# Mutational trials of an antibody Fv against an anti-sigma factor antagonist

Target, an anti-sigma factor antagonist: MQKDDPLQVDVRDGSAAGTRIYQITGPITLPNLFTFQDSMRQGEPPQLAILDLTQVPYMDSAGMGSIINYFTHCQRRGIKLVIAGVSARVSELFKMTGVDTLIPMKDSIEAAEGLV

Starting Fv, with heavy (HC) and light (LC) chains each numbered sequentially: VH: DVQLQESGPSLVKPSQTLSLTCSVTGDSISSDAWSWIRKFPGNRLEYMGYVYYPREIFYNPSLKSRISITRDTSKNQYYLDLNSVTTEDTATYYCANSEGDYWGQGTLVTVSA VL: DIVLTQSPATLSVTPGNSVSLSCRASQSVFKLLHWYQQKSHESPRLLIKYASYLESGIPSRFSGSGSGTDFTLSINSVETEDFGMYFCQQALDVPLTFGGGTKLEIK

The two are predicted to dock like this:
């Protein structure tokens, strides 16, 4: 997947009321930063937001900044944020930047919702 | 290897437009975000803005309506236009990818009557 | 804008000695801070990403540490090729901003 491939954000409800799942497909990079940010801030704020990153193969510094900025947004709004499904490559970047100490990470959406 | 090279005038008169070209080889400009950065006398660096194909341009608010960054993918080039320059715009201008891995050599532009 | 304050402005050192350069951010940038070196007549060169990760090809005498608002670039046993300017840059939010720089010069 190339750095300029389109980013897609698919939004759906989770199993419990107040849970929203943002399924991200494609790289999160500076070229698609505004699309990423805008897609996750629309509508009524959820109680639990899950970022499903299973389809995110790559992220650069701006992508990390966007994740952190969304975390800050969630903290201000009282939204619980959980990341589900990171690739090995993205997981290493999260460890390098310390995101893994800021945001809970789960292996699956089911685990992120507390169903397993 | 990705290489960047700035080109354009080294001297511009006050009130005129400073126009620079960045030529990129070794990668397509549609695969990254490309920035202009300048270094003033006294070693202060300023991030001027960036462009990425196909959608996004960001300009530093300090430059507001004076700056324009455009691109031409068929020539694999991107451009800086800075309008209404003053002597305070004298600086070395760099093109770079936004992650900072690749920089041009820089070009000194002097604004003087 | 996120302001980065580098200190000292100038650091004089005898080759072989070790030094530390400081960068302080006006708000937390977490670990999204990069370090650049710029020698005379050269372009900036990326040394360290994400506070502590050395770029490929950079000598191991360079290291970085810190998170949040306080960051340090350390050079063990400074060599003559290390003299020049050092800049920090935050990558959390646009506009991306640089510190004012530290000049490392021979004592």
């Amino acid at each position: 997947m190339q750095k300029d491939d389109p980013l897609q954000v698919d939004v759906r409800d989770g199993s419990a009321a107040g849970t929203r799942i943002y399924q991200i497909t494609g790289p999160i990079t500076l070229p698609n930063l505004f699309t990423f940010q805008d897609s996750m801030r629309q509508g009524e704020p959820p109680q639990l937001a899950i970022l499903d990153l299973t389809q995110v193969p790559y992220m650069d510094s701006a992508g990390m900044g966007s994740i952190i900025n969304y975390f800050t947004h969630c903290q201000r709004r009282g939204i619980k944020l959980v990341i589900a499904g990171v690739s090995a490559r993205v997981s290493e970047l999260f460890k390098m930047t310390g995101v893994d100490t800021l945001i809970p990470m789960k292996d699956s959406i089911e685990a992120a919702e507390g169903l397993v | 290897d990705v290489q960047l090279q700035e080109s354009g005038p080294s001297l511009v008169k006050p009130s005129q437009t400073l126009s620079l070209t960045c030529s990129v080889t070794g990668d397509s400009i549609s695969s990254d975000a490309w920035s202009w950065i300048r270094k003033f006398p006294g070693n202060r660096l300023e991030y001027m803005g960036y462009v990425y194909y196909p959608r996004e341009i960001f300009y530093n608010p300090s430059l507001k309506s004076r700056i324009s960054i455009t691109r031409d993918t068929s020539k694999n080039q991107y451009y800086l236009d800075l309008n209404s320059v003053t002597t305070e715009d004298t600086a070395t201008y760099y093109c770079a990818n936004s992650e900072g891995d690749y920089w041009g050599q820089g070009t000194l532009v002097t604004v003087s009557a | 804008d996120i302001v980065l304050t580098q200190s000292p402005a100038t650091l004089s050192v005898t080759p072989g000695n070790s030094v530390s350069l400081s960068c302080r951010a006006s708000q937390s940038v977490f670990k999204l801070l990069h370090w650049y070196q710029q020698k005379s007549h050269e372009s900036p060169r990326l040394l360290i990403k994400y506070a502590s990760y050395l770029e490929s090809g950079i000598p191991s005498r360079f290291s970085g540490s810190g998170s949040g608002t306080d960051f340090t670039l350390s050079i063990n046993s400074v060599e003559t090729e290390d003299f020049g300017m050092y800049f920090c840059q935050q990558a959390l939010d646009v506009p991306l901003t640089f510190g004012g720089g530290t000049k490392l010069e021979i004592k």

All structures and effects on binding described here come from computational prediction, not laboratory measurement.

## Trial 1

The mutations are HC S30→T + LC K31→R + LC D93→N. HC S30 has no stable contact, LC K31 rests on target T97, and LC D93 grazes target N69. With these changes, affinity will probably stay about the same, so the starting design remains the reference, the best so far.

LC R31 adds a hydrogen bond to the target M96 backbone, and LC N93 adds one to target N69. Extra bonds evidently do not guarantee a gain.

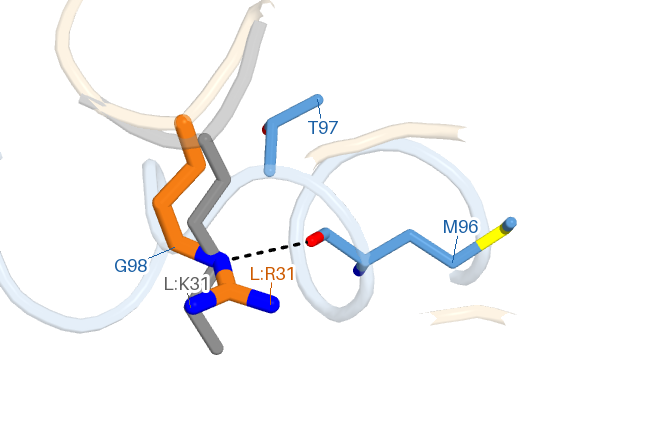
LC K31→R beside target M96, T97 and G98, with the old side chain gray, the new one orange and target residues blue. In every panel, a dashed line is a polar contact in that particular model; only those that persist from model to model count as bonds in the text.

## Trial 2

LC V94→L lengthens a CDR-L3 residue that makes no lasting contact. Predicted binding shows little movement either way, and the reference stands.

The leucine reaches target L30, L33 and F34, but LC H34 and LC Y50 lose their hydrogen bonds to target S61. These effects may cancel.

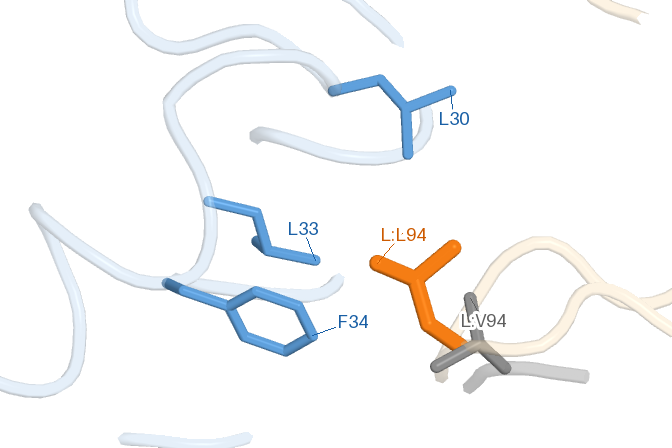
LC V94→L with target L30, L33 and F34.

## Trial 3

This trial combines HC F58→Y + LC F30→Y + LC D93→N. HC F58 lacks a stable contact, LC F30 lies against target I68 and L102, and LC D93 skims target N69. The set likely makes a tighter binder and becomes the reference.

HC Y58 and LC V94 now meet target F34, LC Y30 preserves the phenylalanine's contacts, and LC N93 hydrogen-bonds to target N69. Better coverage of the exposed target phenylalanine may help, though no single mutation can be credited.

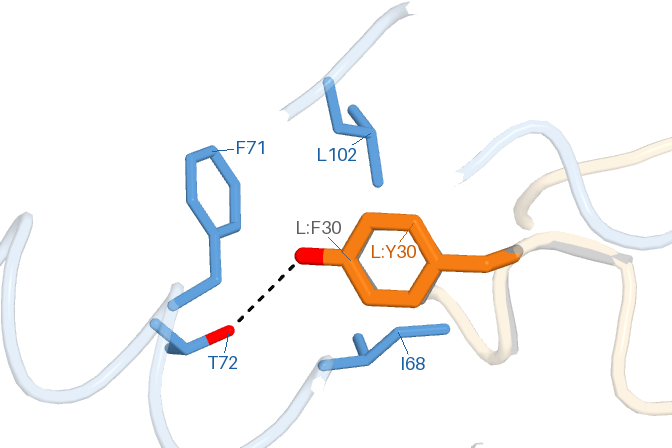
LC F30→Y with target I68, F71, T72 and L102.

## Trial 4

In HC S30→T + LC K31→R, the serine brushes target D4 and the lysine contacts target T97. Compared with the reference, computed binding is worse, and the pair is dropped.

The arginine again bonds to the target M96 backbone, while the threonine makes no stable contact. HC Y58 and LC V94 both leave target F34, which may outweigh the new bond.

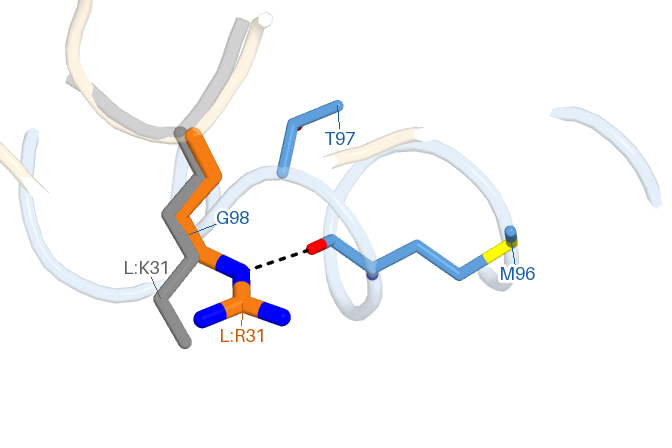
LC K31→R with target M96, T97 and G98.

## Trial 5

The mutations are HC S30→T + LC Y53→F + LC L92→F. HC S30 grazes target D4, and LC Y53 covers target M96. LC L92 contacts target G65 and I68, and its backbone hydrogen-bonds to target N69. The variant is predicted to perform worse than the reference and is discarded.

LC F53 retains target M96, and LC F92 touches target I68 and N69. However, both CDR-L3 hydrogen bonds to N69 disappear, as does the bond from LC H34 to target S61. The ring at LC 92 may be too bulky for this helix face.

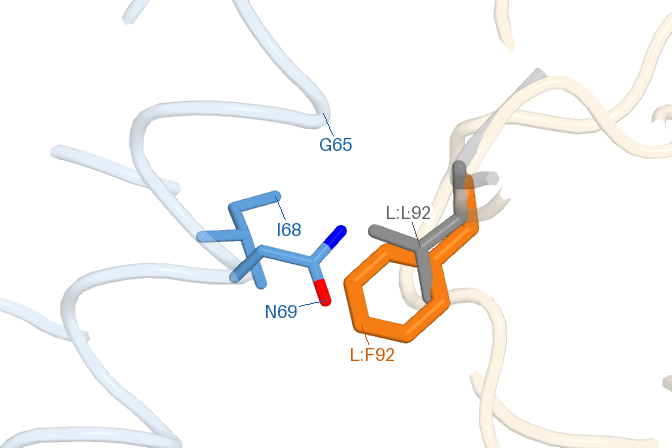
LC L92→F with target G65, I68 and N69.

## Trial 6

Here the set is HC S31→G + LC Y50→P + LC N93→R. HC S31 skims target K3, and LC N93 bonds to target N69. LC Y50 hydrogen-bonds to target S61 and lies against target L93, M96 and T97. The variant is expected to associate far less readily than the reference and is rejected.

The complex cannot be modelled with confidence, so the new contacts are unknown. Proline is a plausible cause, since it lacks both the tyrosine's aromatic surface and its hydroxyl, but the other mutations may contribute.

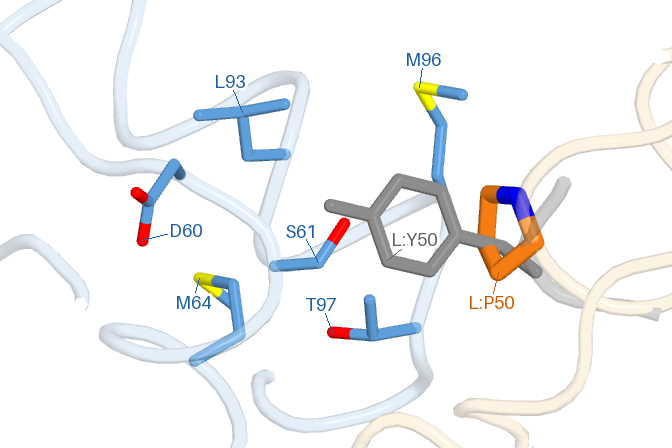
LC Y50→P with target D60, S61, M64, L93, M96 and T97.

## Trial 7

LC K31→R alone replaces the CDR-L1 lysine resting on target T97. With this mutation, affinity will probably decrease, so the lysine stays.

The bond to the target M96 backbone forms again, but LC Y50 loses contact with target L93. In this background, accommodating arginine may disturb neighbouring packing.

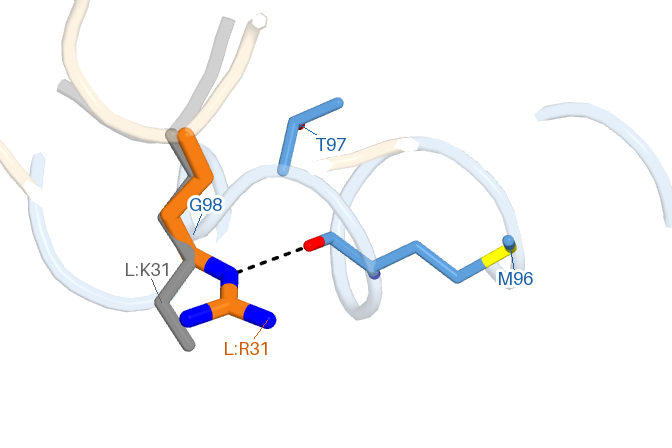
LC K31→R with target M96, T97 and G98.

## Trial 8

HC Y53→D + HC E56→K alters two CDR-H2 residues. The tyrosine has no lasting contact, and the glutamate lies against target P31. Predicted binding moves upward, and this variant becomes the reference.

HC K56 keeps that contact and adds a hydrogen bond to target N32, while HC D53 stays clear of the target. Lysine's long reach and donor group may explain the gain, although neither mutation is tested separately.

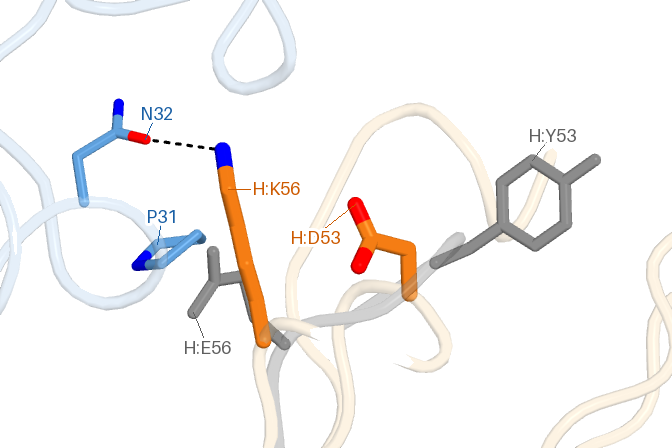
HC Y53→D + HC E56→K with target P31 and N32.

## Trial 9

The mutations are HC S30→T + HC G100→L + LC K31→R. HC S30 brushes target D4, HC G100 in CDR-H3 makes no stable contact, and LC K31 touches target T97. Together they likely give a tighter binder, and all three enter the reference.

LC R31 bonds to the target M96 backbone, HC S98 gains target L30, and LC V94 slips from target F34. HC L100 has no steady contact itself but may shape its loop. The other two mutations fared worse as a pair in trial 4, which points to the leucine, although the reference has also changed since then.

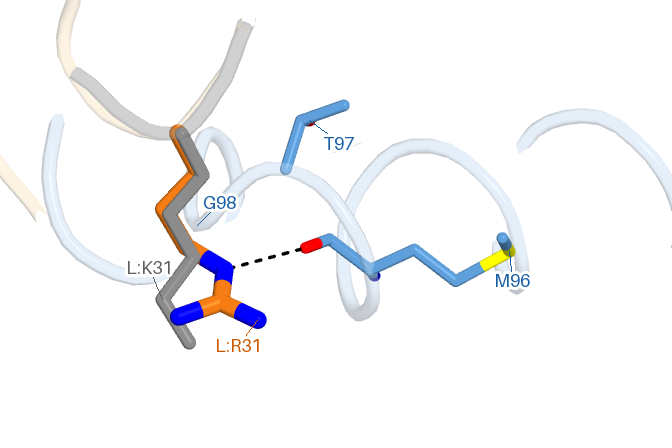
LC K31→R with target M96, T97 and G98.

## Trial 10

LC A91→F + LC L92→H changes adjacent CDR-L3 residues. The alanine grazes target S61 and G65, while the leucine contacts target I68 and bonds through its backbone to target N69. The computed result is worse than the reference, which is retained.

LC F91 presses on target S61 and A62. LC H92 keeps target I68 but loses the backbone bond, as phenylalanine did in trial 5. Rings here may displace the loop from the helix.

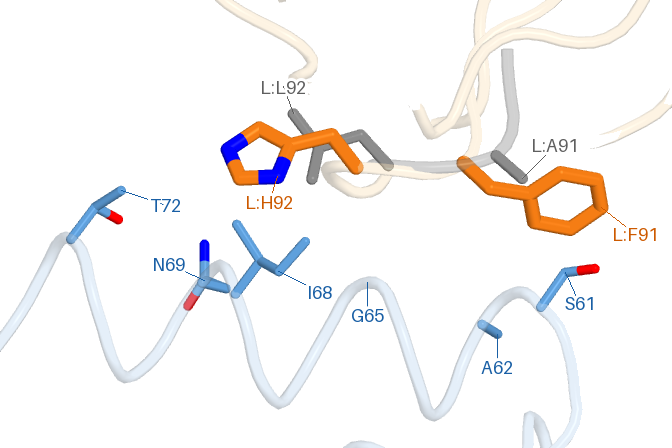
LC A91→F + LC L92→H with target S61, A62, G65, I68 and N69.

## Trial 11

LC R31→Y replaces the arginine that contacts target T97 and bonds to the target M96 backbone. The variant is predicted to perform far worse than the reference and is not kept.

The tyrosine lies against target T97 and G98 without that bond. Lysine lacks it too, so the bond alone is an unlikely explanation. A flexible, positive side chain may suit the exposed carbonyls at this helix end better than a rigid ring.

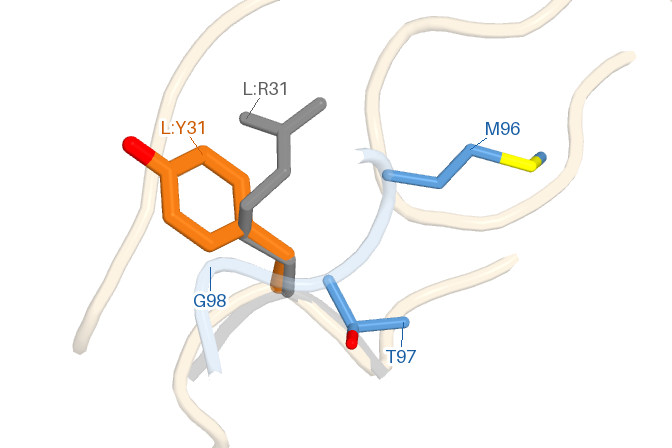
LC R31→Y with target M96, T97 and G98.

## Trial 12

LC V94→F enlarges a residue that only skims target L30 and F34. The variant is expected to associate more readily than the reference and replaces it.

The ring settles on target L30, while HC Y52 loses a hydrogen bond to the target D4 backbone. Hydrophobic burial may help, but contacts alone do not explain why leucine, which touched more residues in an earlier background, gave no gain.

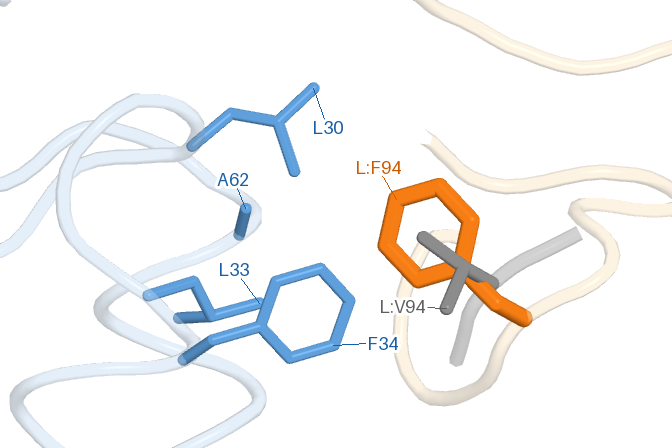
LC V94→F with target L30, L33, F34 and A62.

## Trial 13

LC Y30→V + LC Y53→F changes two tyrosines, the first contacting target I68 and L102 and the second target M96. With these substitutions, affinity will probably hold steady, and the reference is unchanged.

LC V30 keeps target I68 and trades L102 for G98, while LC F53 still covers target M96. Nonpolar contact seems to matter more than the hydroxyl at either site.

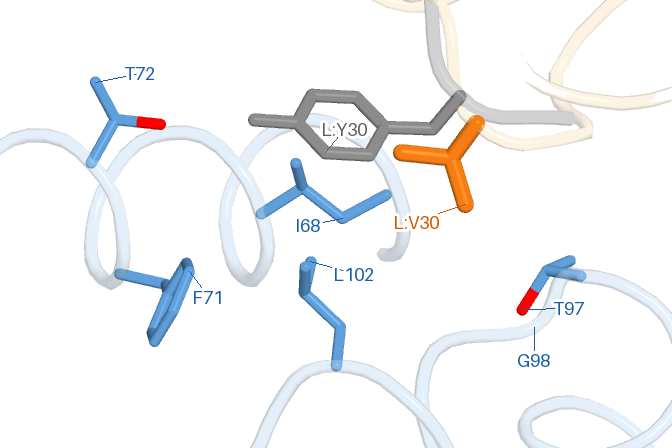
LC Y30→V with target I68, G98 and L102.

## Trial 14

The set is HC S98→N + LC R31→K + LC Y53→M. HC S98 bonds to target K3 and touches target L30. LC R31 engages target T97 and the M96 backbone, and LC Y53 covers that methionine. Predicted binding moves downward, and the set is dropped.

HC N98 switches its hydrogen bond to target D60, LC K31 loses the backbone bond, and LC M53 retains target M96. LC L32 and LC Y50 lose target T97 and M96, respectively. A looser hold on this helix end may outweigh two regained bonds to target S61.

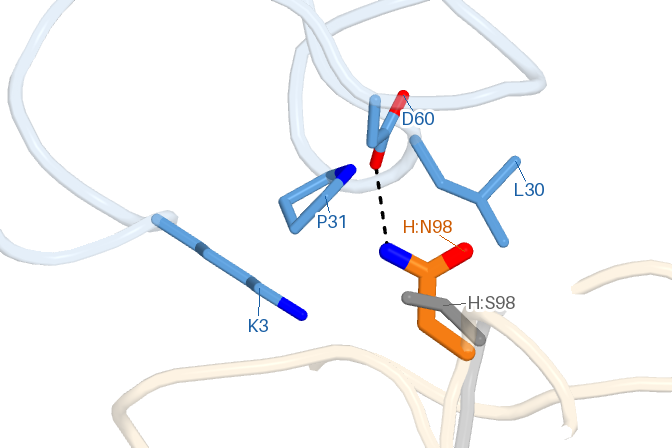
HC S98→N with target K3, L30, P31 and D60.

## Trial 15

This trial combines HC D32→S + HC Y50→K + LC L32→V. HC D32 contacts target K3, HC Y50 covers target L30 and F34, and LC L32 sits against target M64, I68 and T97. The combination likely makes a far looser binder and is rejected.

No reliable binding arrangement emerges. Placing a charge against hydrophobic residues, shortening the leucine and removing an acid beside a lysine could each contribute.

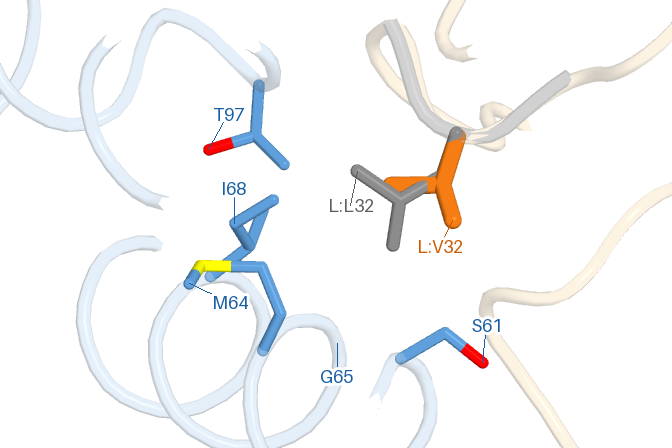
LC L32→V with target S61, M64, G65, I68 and T97.

## Trial 16

The mutations are HC Y52→H + LC L32→V + LC Y53→F. HC Y52 contacts target D4 and P31, LC L32 target M64, I68 and T97, and LC Y53 target M96. Computed binding is worse than the reference, which stands.

HC H52 keeps only target P31, LC F53 retains target M96, and LC V32 merely grazes target S61 and I68. New hydrogen bonds elsewhere, to target Y58 and S61, do not compensate. The shorter valine probably leaves a hydrophobic site underfilled, although its effect is not isolated.

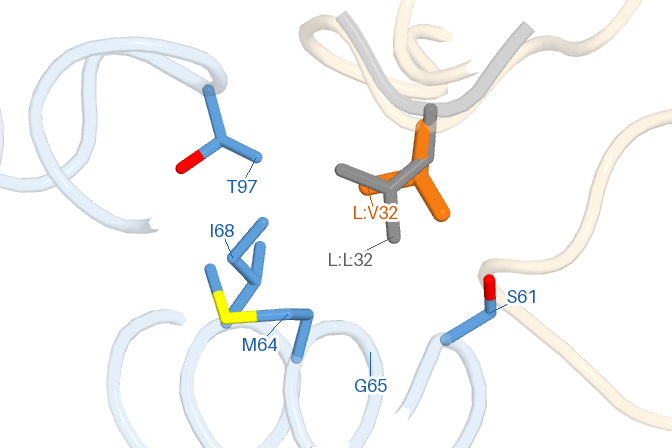
LC L32→V with target S61, M64, G65, I68 and T97.

## Final design and target preferences

The best design comes from trial 12 and carries HC S30→T + HC Y53→D + HC E56→K + HC F58→Y + HC G100→L + LC F30→Y + LC K31→R + LC D93→N + LC V94→F. It is predicted to bind far better than the starting design, with a confidently modelled interface.

Final sequence: VH: DVQLQESGPSLVKPSQTLSLTCSVTGDSITSDAWSWIRKFPGNRLEYMGYVYDPRKIYYNPSLKSRISITRDTSKNQYYLDLNSVTTEDTATYYCANSELDYWGQGTLVTVSA VL: DIVLTQSPATLSVTPGNSVSLSCRASQSVYRLLHWYQQKSHESPRLLIKYASYLESGIPSRFSGSGSGTDFTLSINSVETEDFGMYFCQQALNFPLTFGGGTKLEIK

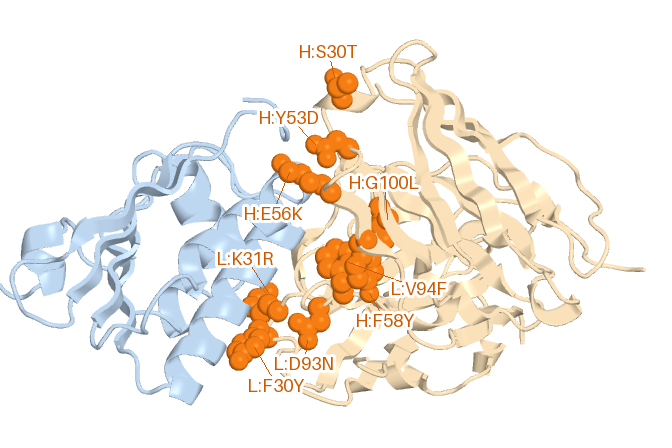
The final complex, with the target pale blue, the binder pale orange and side chains that differ from the start as orange spheres.

The predictions favor covering two largely hydrophobic regions. Target L30, P31 and F34 are met by HC A33 and aromatics at HC 50, HC 52 and LC 94. Target M64, I68, M96, T97 and L102 are met by leucines at LC 32 and LC 92, tyrosine at LC 50, and apparently more tolerant nonpolar contacts at LC 30 and LC 53.

Polar contacts complete the modelled interface. HC E99 bonds to target S61 and pairs with target K3, despite lying near the like-charged target D60. HC S98 also bonds to target K3, HC K56 to the target P31 backbone, and LC N93 and the LC 92 backbone to target N69. LC 31 appears to suit a flexible, positive residue, with the choice of arginine or lysine depending on the background.

The predictions argue against tyrosine at LC 31 and, from combined mutations only, against rings at LC 91 and LC 92, valine at LC 32, proline at LC 50 and lysine at HC 50. They favor preserving existing packing over adding hydrogen bonds at its expense.